Biochemist: The target is the cell division protein SepF from Candidatus Lokiarchaeota archaeon: MKITAEEKQVNPPVYIRKLELQDQRDLKHISENLAKNRILFVQTRLFFEQHQHDLITLKNTMNKLKQICMRHGGSVGRIGDDILVLTPNDQIKLY

The starting binder is a nanobody: EVQLVESGGGLVQAGGSLRLSCAASGFLLSRANTTWYRQAPGKEREWVAAIYSRGRKDYADSVKGRFTISRDNSKNTVYLQMNSLKPEDTAVYYCNVYRLSEDLEVLDYWGQGTQVTVSS

The predicted pose of the binder on its target:
């Protein structure tokens, strides 16, 4: 039985990754990284600059991002004006 | 509590100039994206010029080269300098800002508008 060669340790390292949000296509990439138990710092500057005249898209994308994070059991928060912090599960909490 | 007050509109002859102001209270315009919109009677509201929180500017093709947007952070005010005005620029001009709340809601705010009338 090859448990140690094919499985992660009981407490694997938690990775932090920086991603950029430009449009709704990036939500899939964000979701994939959360599924890998990564903490994400998401730069949103370009997203808001590119969609500033389309409030519906801005609101829909932010709602989808929140829903994705919640489906993984994580939390979402802000750092400054344009960086989001997303946690990948309910063991890593923002407050 | 967040308020936007536009001013500076009026009646002007074609070829003339006006400077609109959008003064904000309740938050800092340096931390928001500000857009001027306009709406002529019977038409859809259209964007005119934008200034982003980090200072980048953008203009609709119809006003590029004639209008200049700027921000004075010490007065928490955004300006729209309108030169070479045309009768087609006649509209109510609105200041819009939006920000992202702590719970990631996109919150947008609008002023009451200021009338610009350009006579031929």
């Amino acid at each position: 039985m090859k448990i140690t060669a094919e499985e992660k340790q009981v407490n694997p390292p938690v990775y932090i990754r920086k991603l950029e949000l430009q449009d709704q296509r990036d939500l899939k990439h964000i979701s994939e990284n959360l599924a890998k138990n990564r903490i994400l710092f998401v730069q949103t500057r370009l997203f808001f600059e590119q969609h500033q005249h389309d409030l519906i898209t801005l609101k829909n994308t932010m709602n989808k991002l929140k829903q994705i994070c919640m489906r993984h059991g994580g939390s979402v928060g802000r750092i400054g004006d344009d960086i989001l912090v997303l946690t990948p599960n309910d063991q890593i909490k923002l407050y | 509590e967040v308020q936007l007050v536009e001013s500076g509109g009026g009646l002007v002859q074609a070829g003339g100039s006006l400077r609109l102001s959008c003064a904000a209270s309740g938050f800092l315009l340096s931390r928001a994206n500000t857009t001027w919109y306009r709406q002529a009677p019977g038409k859809e509201r259209e964007w005119v010029a934008a200034i982003y929180s980090r200072g980048r500017k953008d203009y609709a093709d119809s006003v590029k080269g004639r209008f200049t947007i700027s921000r004075d952070n010490s007065k928490n005010t955004v300006y729209l300098q309108m030169n070479s005005l045309k009768p087609e620029d006649t509209a109510v001009y609105y200041c819009n800002v939006y920000r992202l709340s702590e719970d990631l809601e996109v919150l947008d705010y609008w002023g009451q508008g200021t009338q610009v009338t350009v006579s031929s």

With residues numbered sequentially along each chain, how does it sit?

Structural biologist: The structures and the effects on binding are all computed, not measured. The binder's CDR3 lays Tyr98, Leu100, Leu104 and Val106 across a largely hydrophobic target surface that includes Phe48, Leu55, Leu58, Met62, Val76 and Leu84. Its Arg31 and Asp108 form salt bridges with the target's Asp81 and Lys59. In CDR2, Tyr52 and Arg54 meet the target's Glu49 and Arg45, while framework Trp47 rests against the target's His53.

Biochemist: What does L104W do in CDR3?

Structural biologist: It is predicted to be strongly deleterious. Leu104 lies against the target's Lys66, Val76 and Leu84, whereas with tryptophan the complex cannot be modelled reliably. The indole is probably too large for this site.

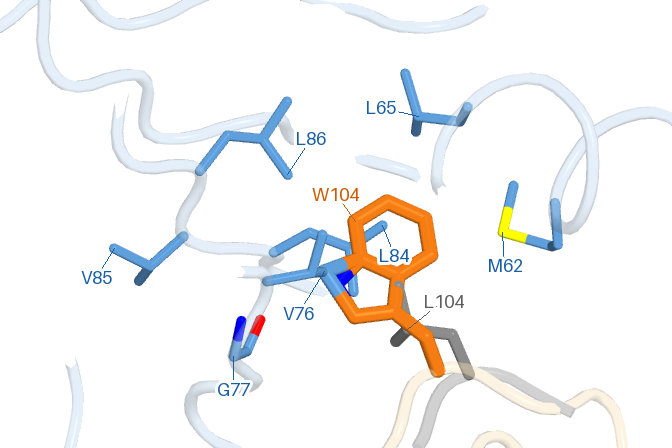
L104W near the target's Met62, Val76 and Leu84, with the old side chain gray, the new one orange and target residues blue. Dashes in these pictures mark polar contacts in a single prediction; the description keeps to bonds found in a majority of the models.

Biochemist: And T35F, in CDR1?

Structural biologist: That variant ranks far worse. Thr35 only grazes the target's Gln52 and His53, and phenylalanine leaves the binding arrangement uncertain. A lightly engaged residue may still have little room to grow.

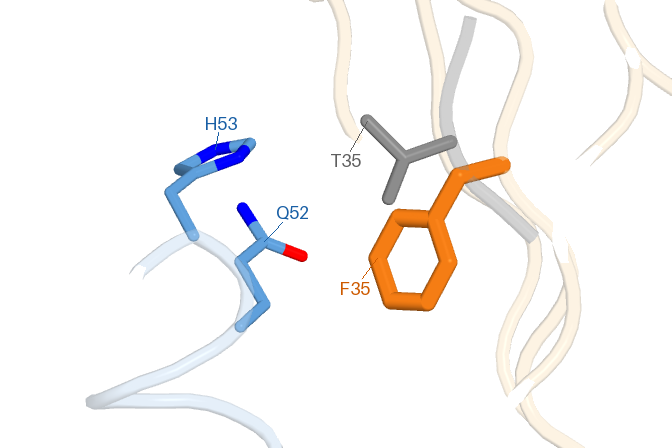
T35F beside the target's Gln52 and His53.

Biochemist: How does E105D in CDR3 fare?

Structural biologist: It is expected to enhance affinity and becomes the current lead. Glu105 hardly reaches the target's Lys66, but Asp105 forms a salt bridge with it. The charge is the same, so the shorter side chain presumably positions the carboxylate better.

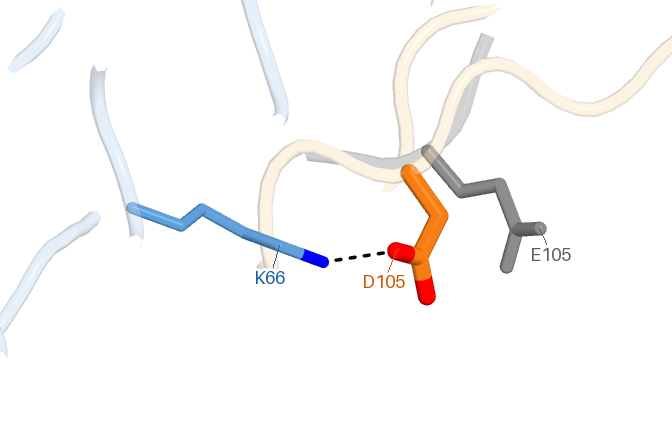
E105D with the target's Lys66.

Biochemist: What about its neighbour, with V106F?

Structural biologist: It is predicted to destabilize the complex severely. Val106 nestles against the target's Leu58, Lys59 and Met62. Phenylalanine trades Met62 for Leu55, and the binder's Asp108 loses its own contact with Leu55. The ring seems to disturb a fit that suits compact valine.

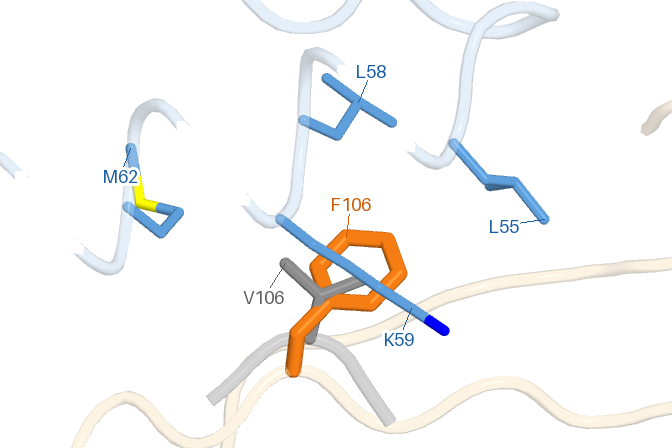
V106F among the target's Leu55, Leu58, Lys59 and Met62.

Biochemist: What happens with I51N in CDR2?

Structural biologist: It underperforms the current lead in silico. Ile51 brushes the target's Gln52, and asparagine makes no lasting contact, which explains little. This position usually faces a nanobody's core, so a polar residue may weaken the support for CDR2.

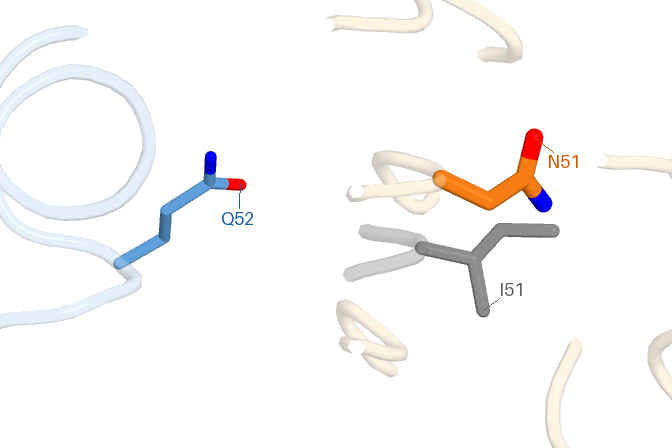
I51N near the target's Gln52.

Biochemist: And L104V?

Structural biologist: It is predicted to be beneficial, and joins E105D in the current lead. Valine retains leucine's contacts with the target's Val76 and Leu84, adds Gly77, and replaces packing against Lys66 with a hydrogen bond from its own backbone. A smaller hydrophobic residue may let the loop settle closer, consistent with the tryptophan result.

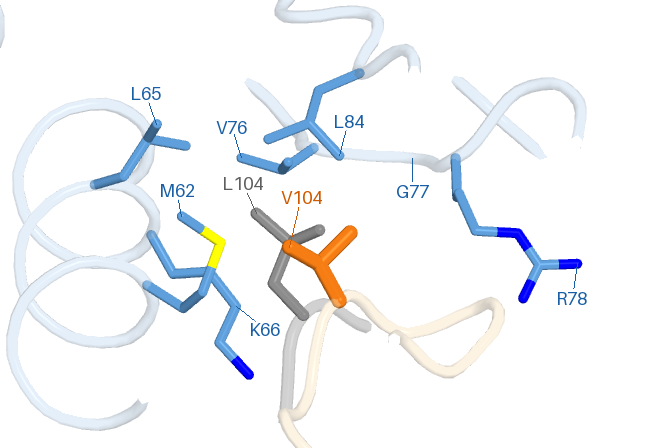
L104V with the target's Lys66, Val76, Gly77 and Leu84.

Biochemist: How does Y52F in CDR2 compare?

Structural biologist: It is predicted to be neutral, so tyrosine stays. Phenylalanine still lies against the target's Glu49 and Gln52 but lacks the hydrogen bond to the Glu49 backbone. That bond apparently contributes little overall.

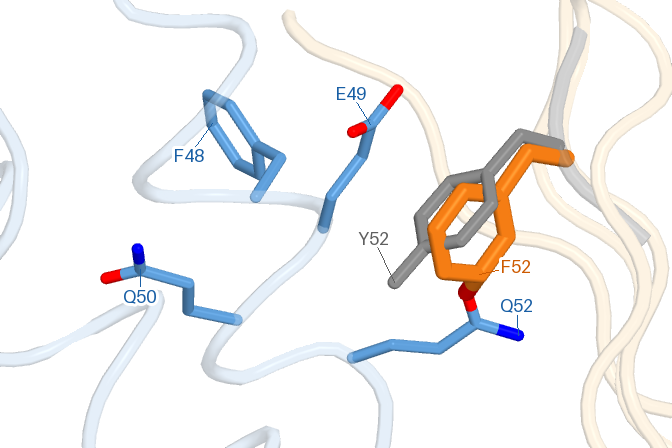
Y52F beside the target's Glu49 and Gln52.

Biochemist: What comes of L100F in CDR3?

Structural biologist: It is expected to reduce affinity sharply. Leu100 contacts the target's Phe48 and Met62, and its backbone hydrogen-bonds to Arg78. Phenylalanine touches more, adding Thr44 and Leu84 and lying against Arg78, but that hydrogen bond disappears. So do the bond from the binder's Val104 to Lys66 and the packing of its Arg54 against Arg45. The ring probably wedges the loop out of place.

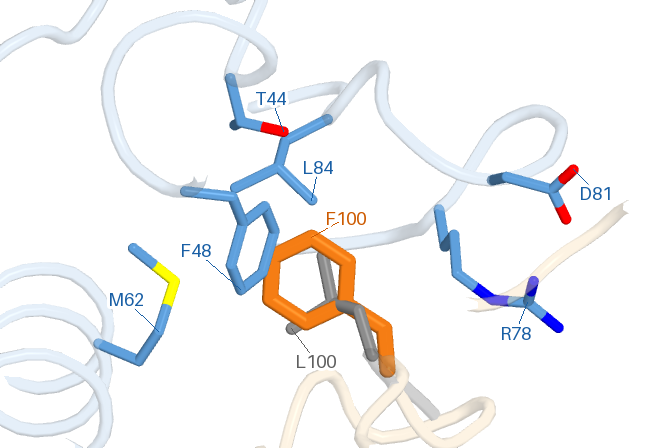
L100F among the target's Thr44, Phe48, Met62, Arg78 and Leu84.

Biochemist: And D103Q, in the same loop?

Structural biologist: It ranks about level with the current lead and is not kept. Both residues hydrogen-bond to the target's Lys66 through their backbone, which likely explains why removing the side chain's charge matters so little.

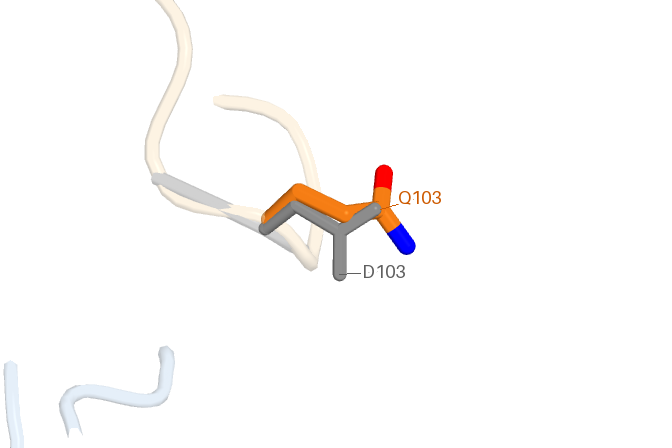
D103Q, with no target residue close enough to be drawn.

Biochemist: What does Y52H give?

Structural biologist: Predicted affinity is essentially unchanged. Histidine loses tyrosine's hydrogen bond to the target's Glu49, but touches Phe48 and Glu49 and bonds to Gln52 through its backbone. The exchange seems even, and Tyr52 remains.

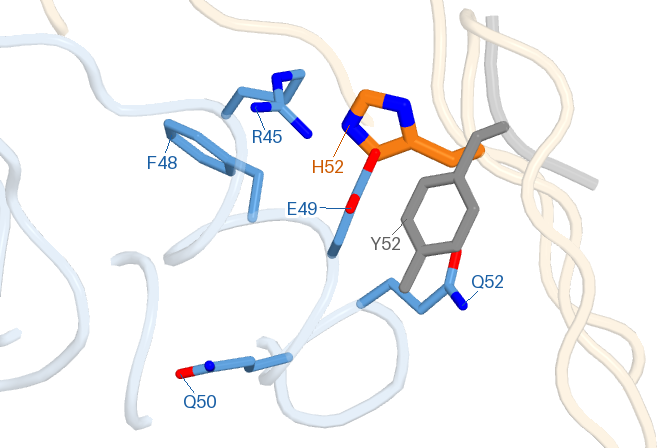
Y52H near the target's Phe48, Glu49 and Gln52.

Biochemist: And removing the side chain with Y52G?

Structural biologist: That too is predicted to be neutral and is not adopted. The ring's contacts vanish, leaving a backbone hydrogen bond to the target's Gln52, while the binder's Arg99 no longer sits near the like-charged Arg78. Those changes may compensate, but with phenylalanine, histidine and glycine all tolerated, this side chain looks dispensable.

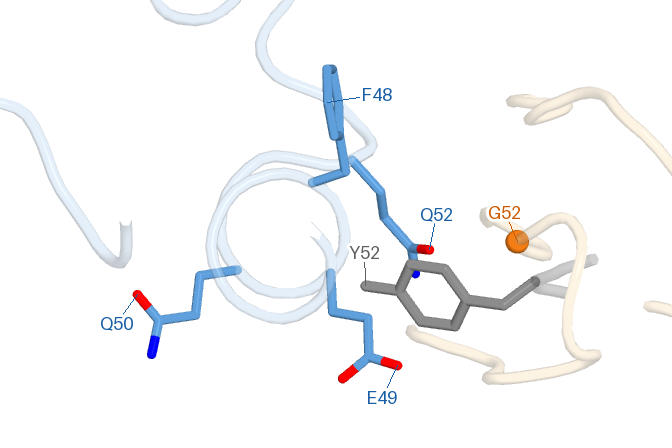
Y52G with the target's Glu49 and Gln52.

Biochemist: How about S101E in CDR3?

Structural biologist: It ranks worse. Serine and glutamate both merely skim the target's Arg78, and it is the binder's Glu102 that gains a salt bridge there. Meanwhile Val104 exchanges its backbone hydrogen bond to the target's Lys66 for simple packing. That loop adjustment may cost more than the new ion pair returns.

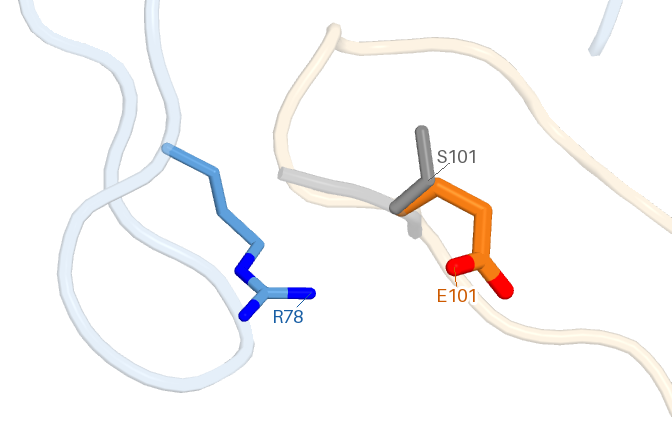
S101E beside the target's Arg78.

Biochemist: What is the effect of S53L in CDR2?

Structural biologist: It outperforms the current lead in silico by a wide margin and is carried forward with E105D/L104V. Ser53 has no persistent contact, whereas leucine rests against the target's Asp81 and Asp82. The framework also engages the target's Gln52, with Tyr37 hydrogen-bonding to its backbone and Trp47 lying against it.

In exchange, the binder's Ala50, Arg56 and Asp103 give up packing against Gln52, packing against Glu49 and the bond to Lys66, respectively, and Arg56 comes near the like-charged Arg45. Leucine is not an obvious partner for aspartates, so I infer that its shape fills a gap and reseats the binder.

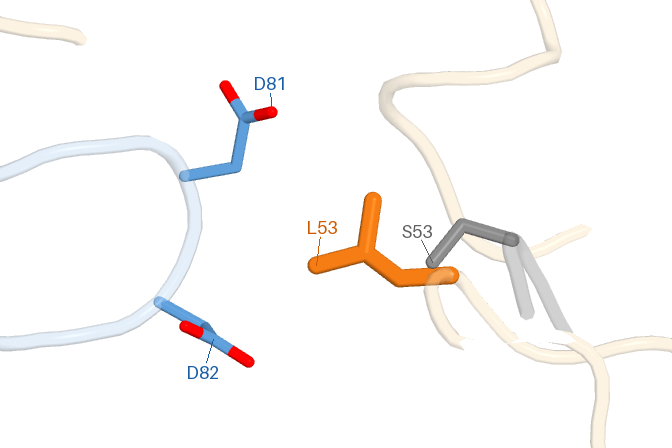
S53L with the target's Asp81 and Asp82.

Biochemist: And R31L in CDR1?

Structural biologist: A large loss of affinity is predicted. Arg31 lies against the target's Asp81 and forms a salt bridge with it, despite the like-charged Arg78 nearby. Leucine has no stable contact. The binder's Tyr37 also loses its hold on the target's Gln52 and His53, and Trp47 loses Gln52, suggesting that the arginine helps orient the whole nanobody.

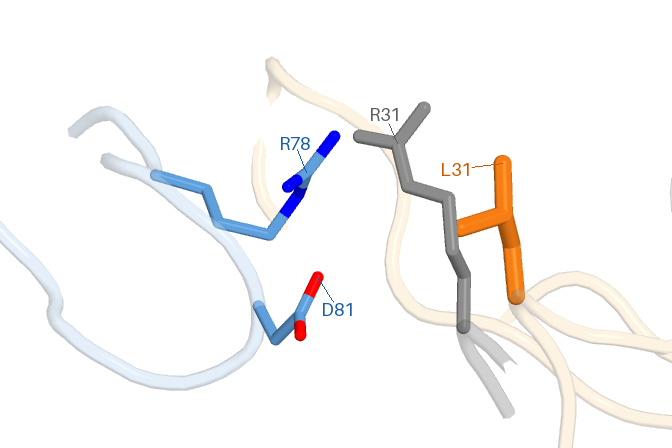
R31L near the target's Arg78 and Asp81.

Biochemist: Where does L53H rank?

Structural biologist: It ranks worse than the current lead. Histidine keeps leucine's contact with the target's Asp81 but loses Asp82. Around the target's Gln52, the binder's Thr35 and Ala50 take over from Tyr37 and Trp47, and Tyr37 switches from packing against the target's His53 to bonding with its backbone. Leucine's branched, nonpolar shape seems to seat the binder better than either histidine or serine.

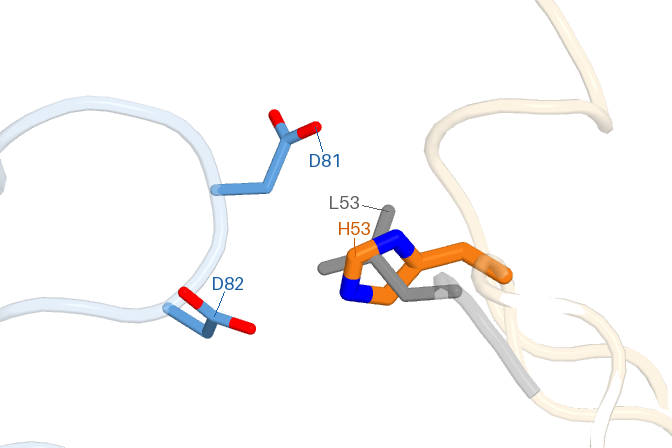
L53H beside the target's Asp81 and Asp82.

Biochemist: What about the reversion V104L?

Structural biologist: It is expected to reduce affinity. Leucine touches the target's Arg78 instead of Gly77 and gives up the backbone hydrogen bond to Lys66, although the binder's Asp103 regains one. Among other shifts, the binder's Leu100 loses Leu84 and Trp47 loses Gln52. Valine is thus favored with either serine or leucine at binder position 53, probably because it fits more snugly.

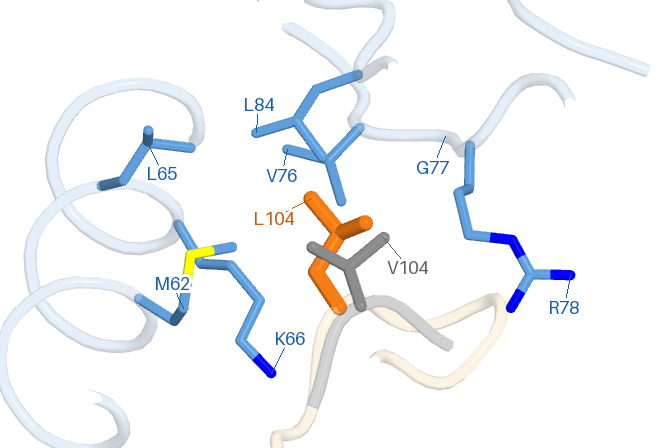
V104L among the target's Met62, Lys66, Val76, Gly77, Arg78 and Leu84.

Biochemist: And T35I?

Structural biologist: The mutation is predicted to be deleterious. Isoleucine presses against the target's Gln52, which threonine only grazes, but the binder's Trp47 loses that same partner and Val104 loses Met62. The Asp103 bond to the target's Lys66 returns, evidently without making up the difference. As with phenylalanine, extra hydrophobic bulk here appears to interfere with the fit.

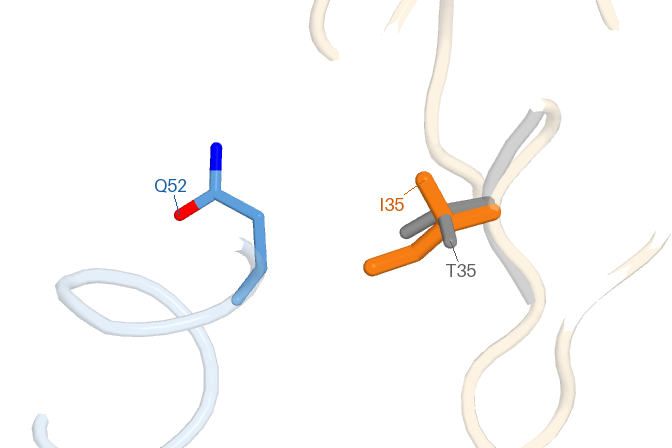
T35I next to the target's Gln52.

Biochemist: What does R56A do in CDR2?

Structural biologist: It performs about the same in silico, so arginine stays. Alanine loses the salt bridge to the target's Glu49, but also removes a positive charge near Arg45, and the binder's Arg54 no longer sits close to Arg45 either. Lost attraction and relieved repulsion may cancel.

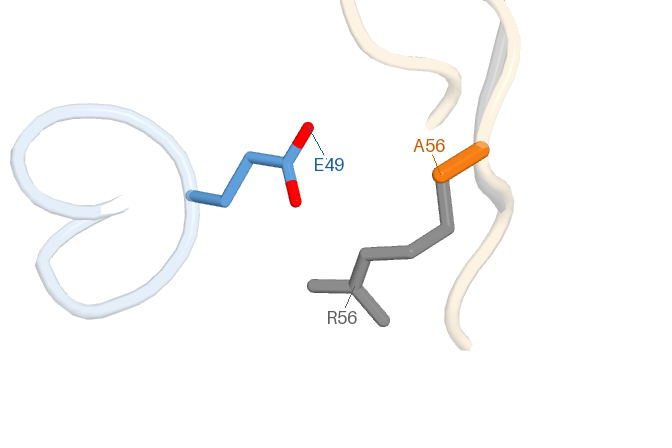
R56A near the target's Glu49.

Biochemist: Which design comes out best overall?

Structural biologist: S53L/L104V/E105D ranks far better than the start, with a confidently predicted interface. Its sequence is: EVQLVESGGGLVQAGGSLRLSCAASGFLLSRANTTWYRQAPGKEREWVAAIYLRGRKDYADSVKGRFTISRDNSKNTVYLQMNSLKPEDTAVYYCNVYRLSEDVDVLDYWGQGTQVTVSS

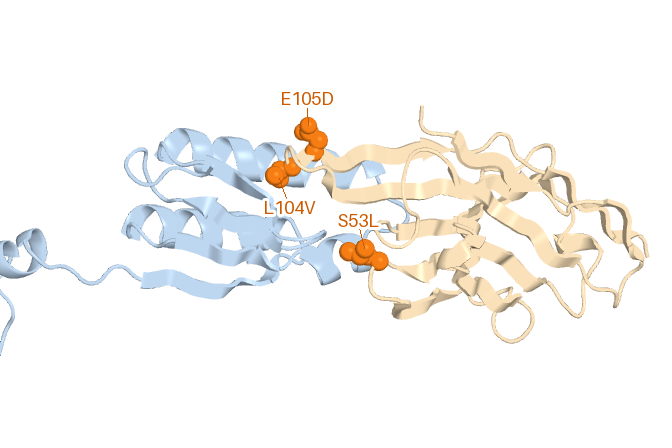
The whole final complex, with the target pale blue, the binder pale orange and the S53L/L104V/E105D side chains as orange spheres.

Biochemist: So what does this target want from a binder?

Structural biologist: The predictions favor a CDR3 with modestly sized aliphatic residues, Leu100, Val104 and Val106, covering the target's Phe48, Leu58, Met62, Val76 and Leu84. The better fit also keeps backbone hydrogen bonds from Leu100 and Val104 to the target's Arg78 and Lys66. Around that patch, the predictions favor a short acid at binder position 105 for Lys66, arginine at 31 for Asp81, and leucine at 53 against Asp81 and Asp82.

The binder's Tyr37, Trp47, Tyr98 and Asp108 also carry contacts, though no variant tests them, while positions 52, 56 and 103 tolerate the substitutions tried. The predictions argue against aromatic rings at binder positions 100, 104 and 106, bulky hydrophobic residues at 35, asparagine at 51 and glutamate at 101. Extra contacts tend not to help when they come at the expense of the existing fit.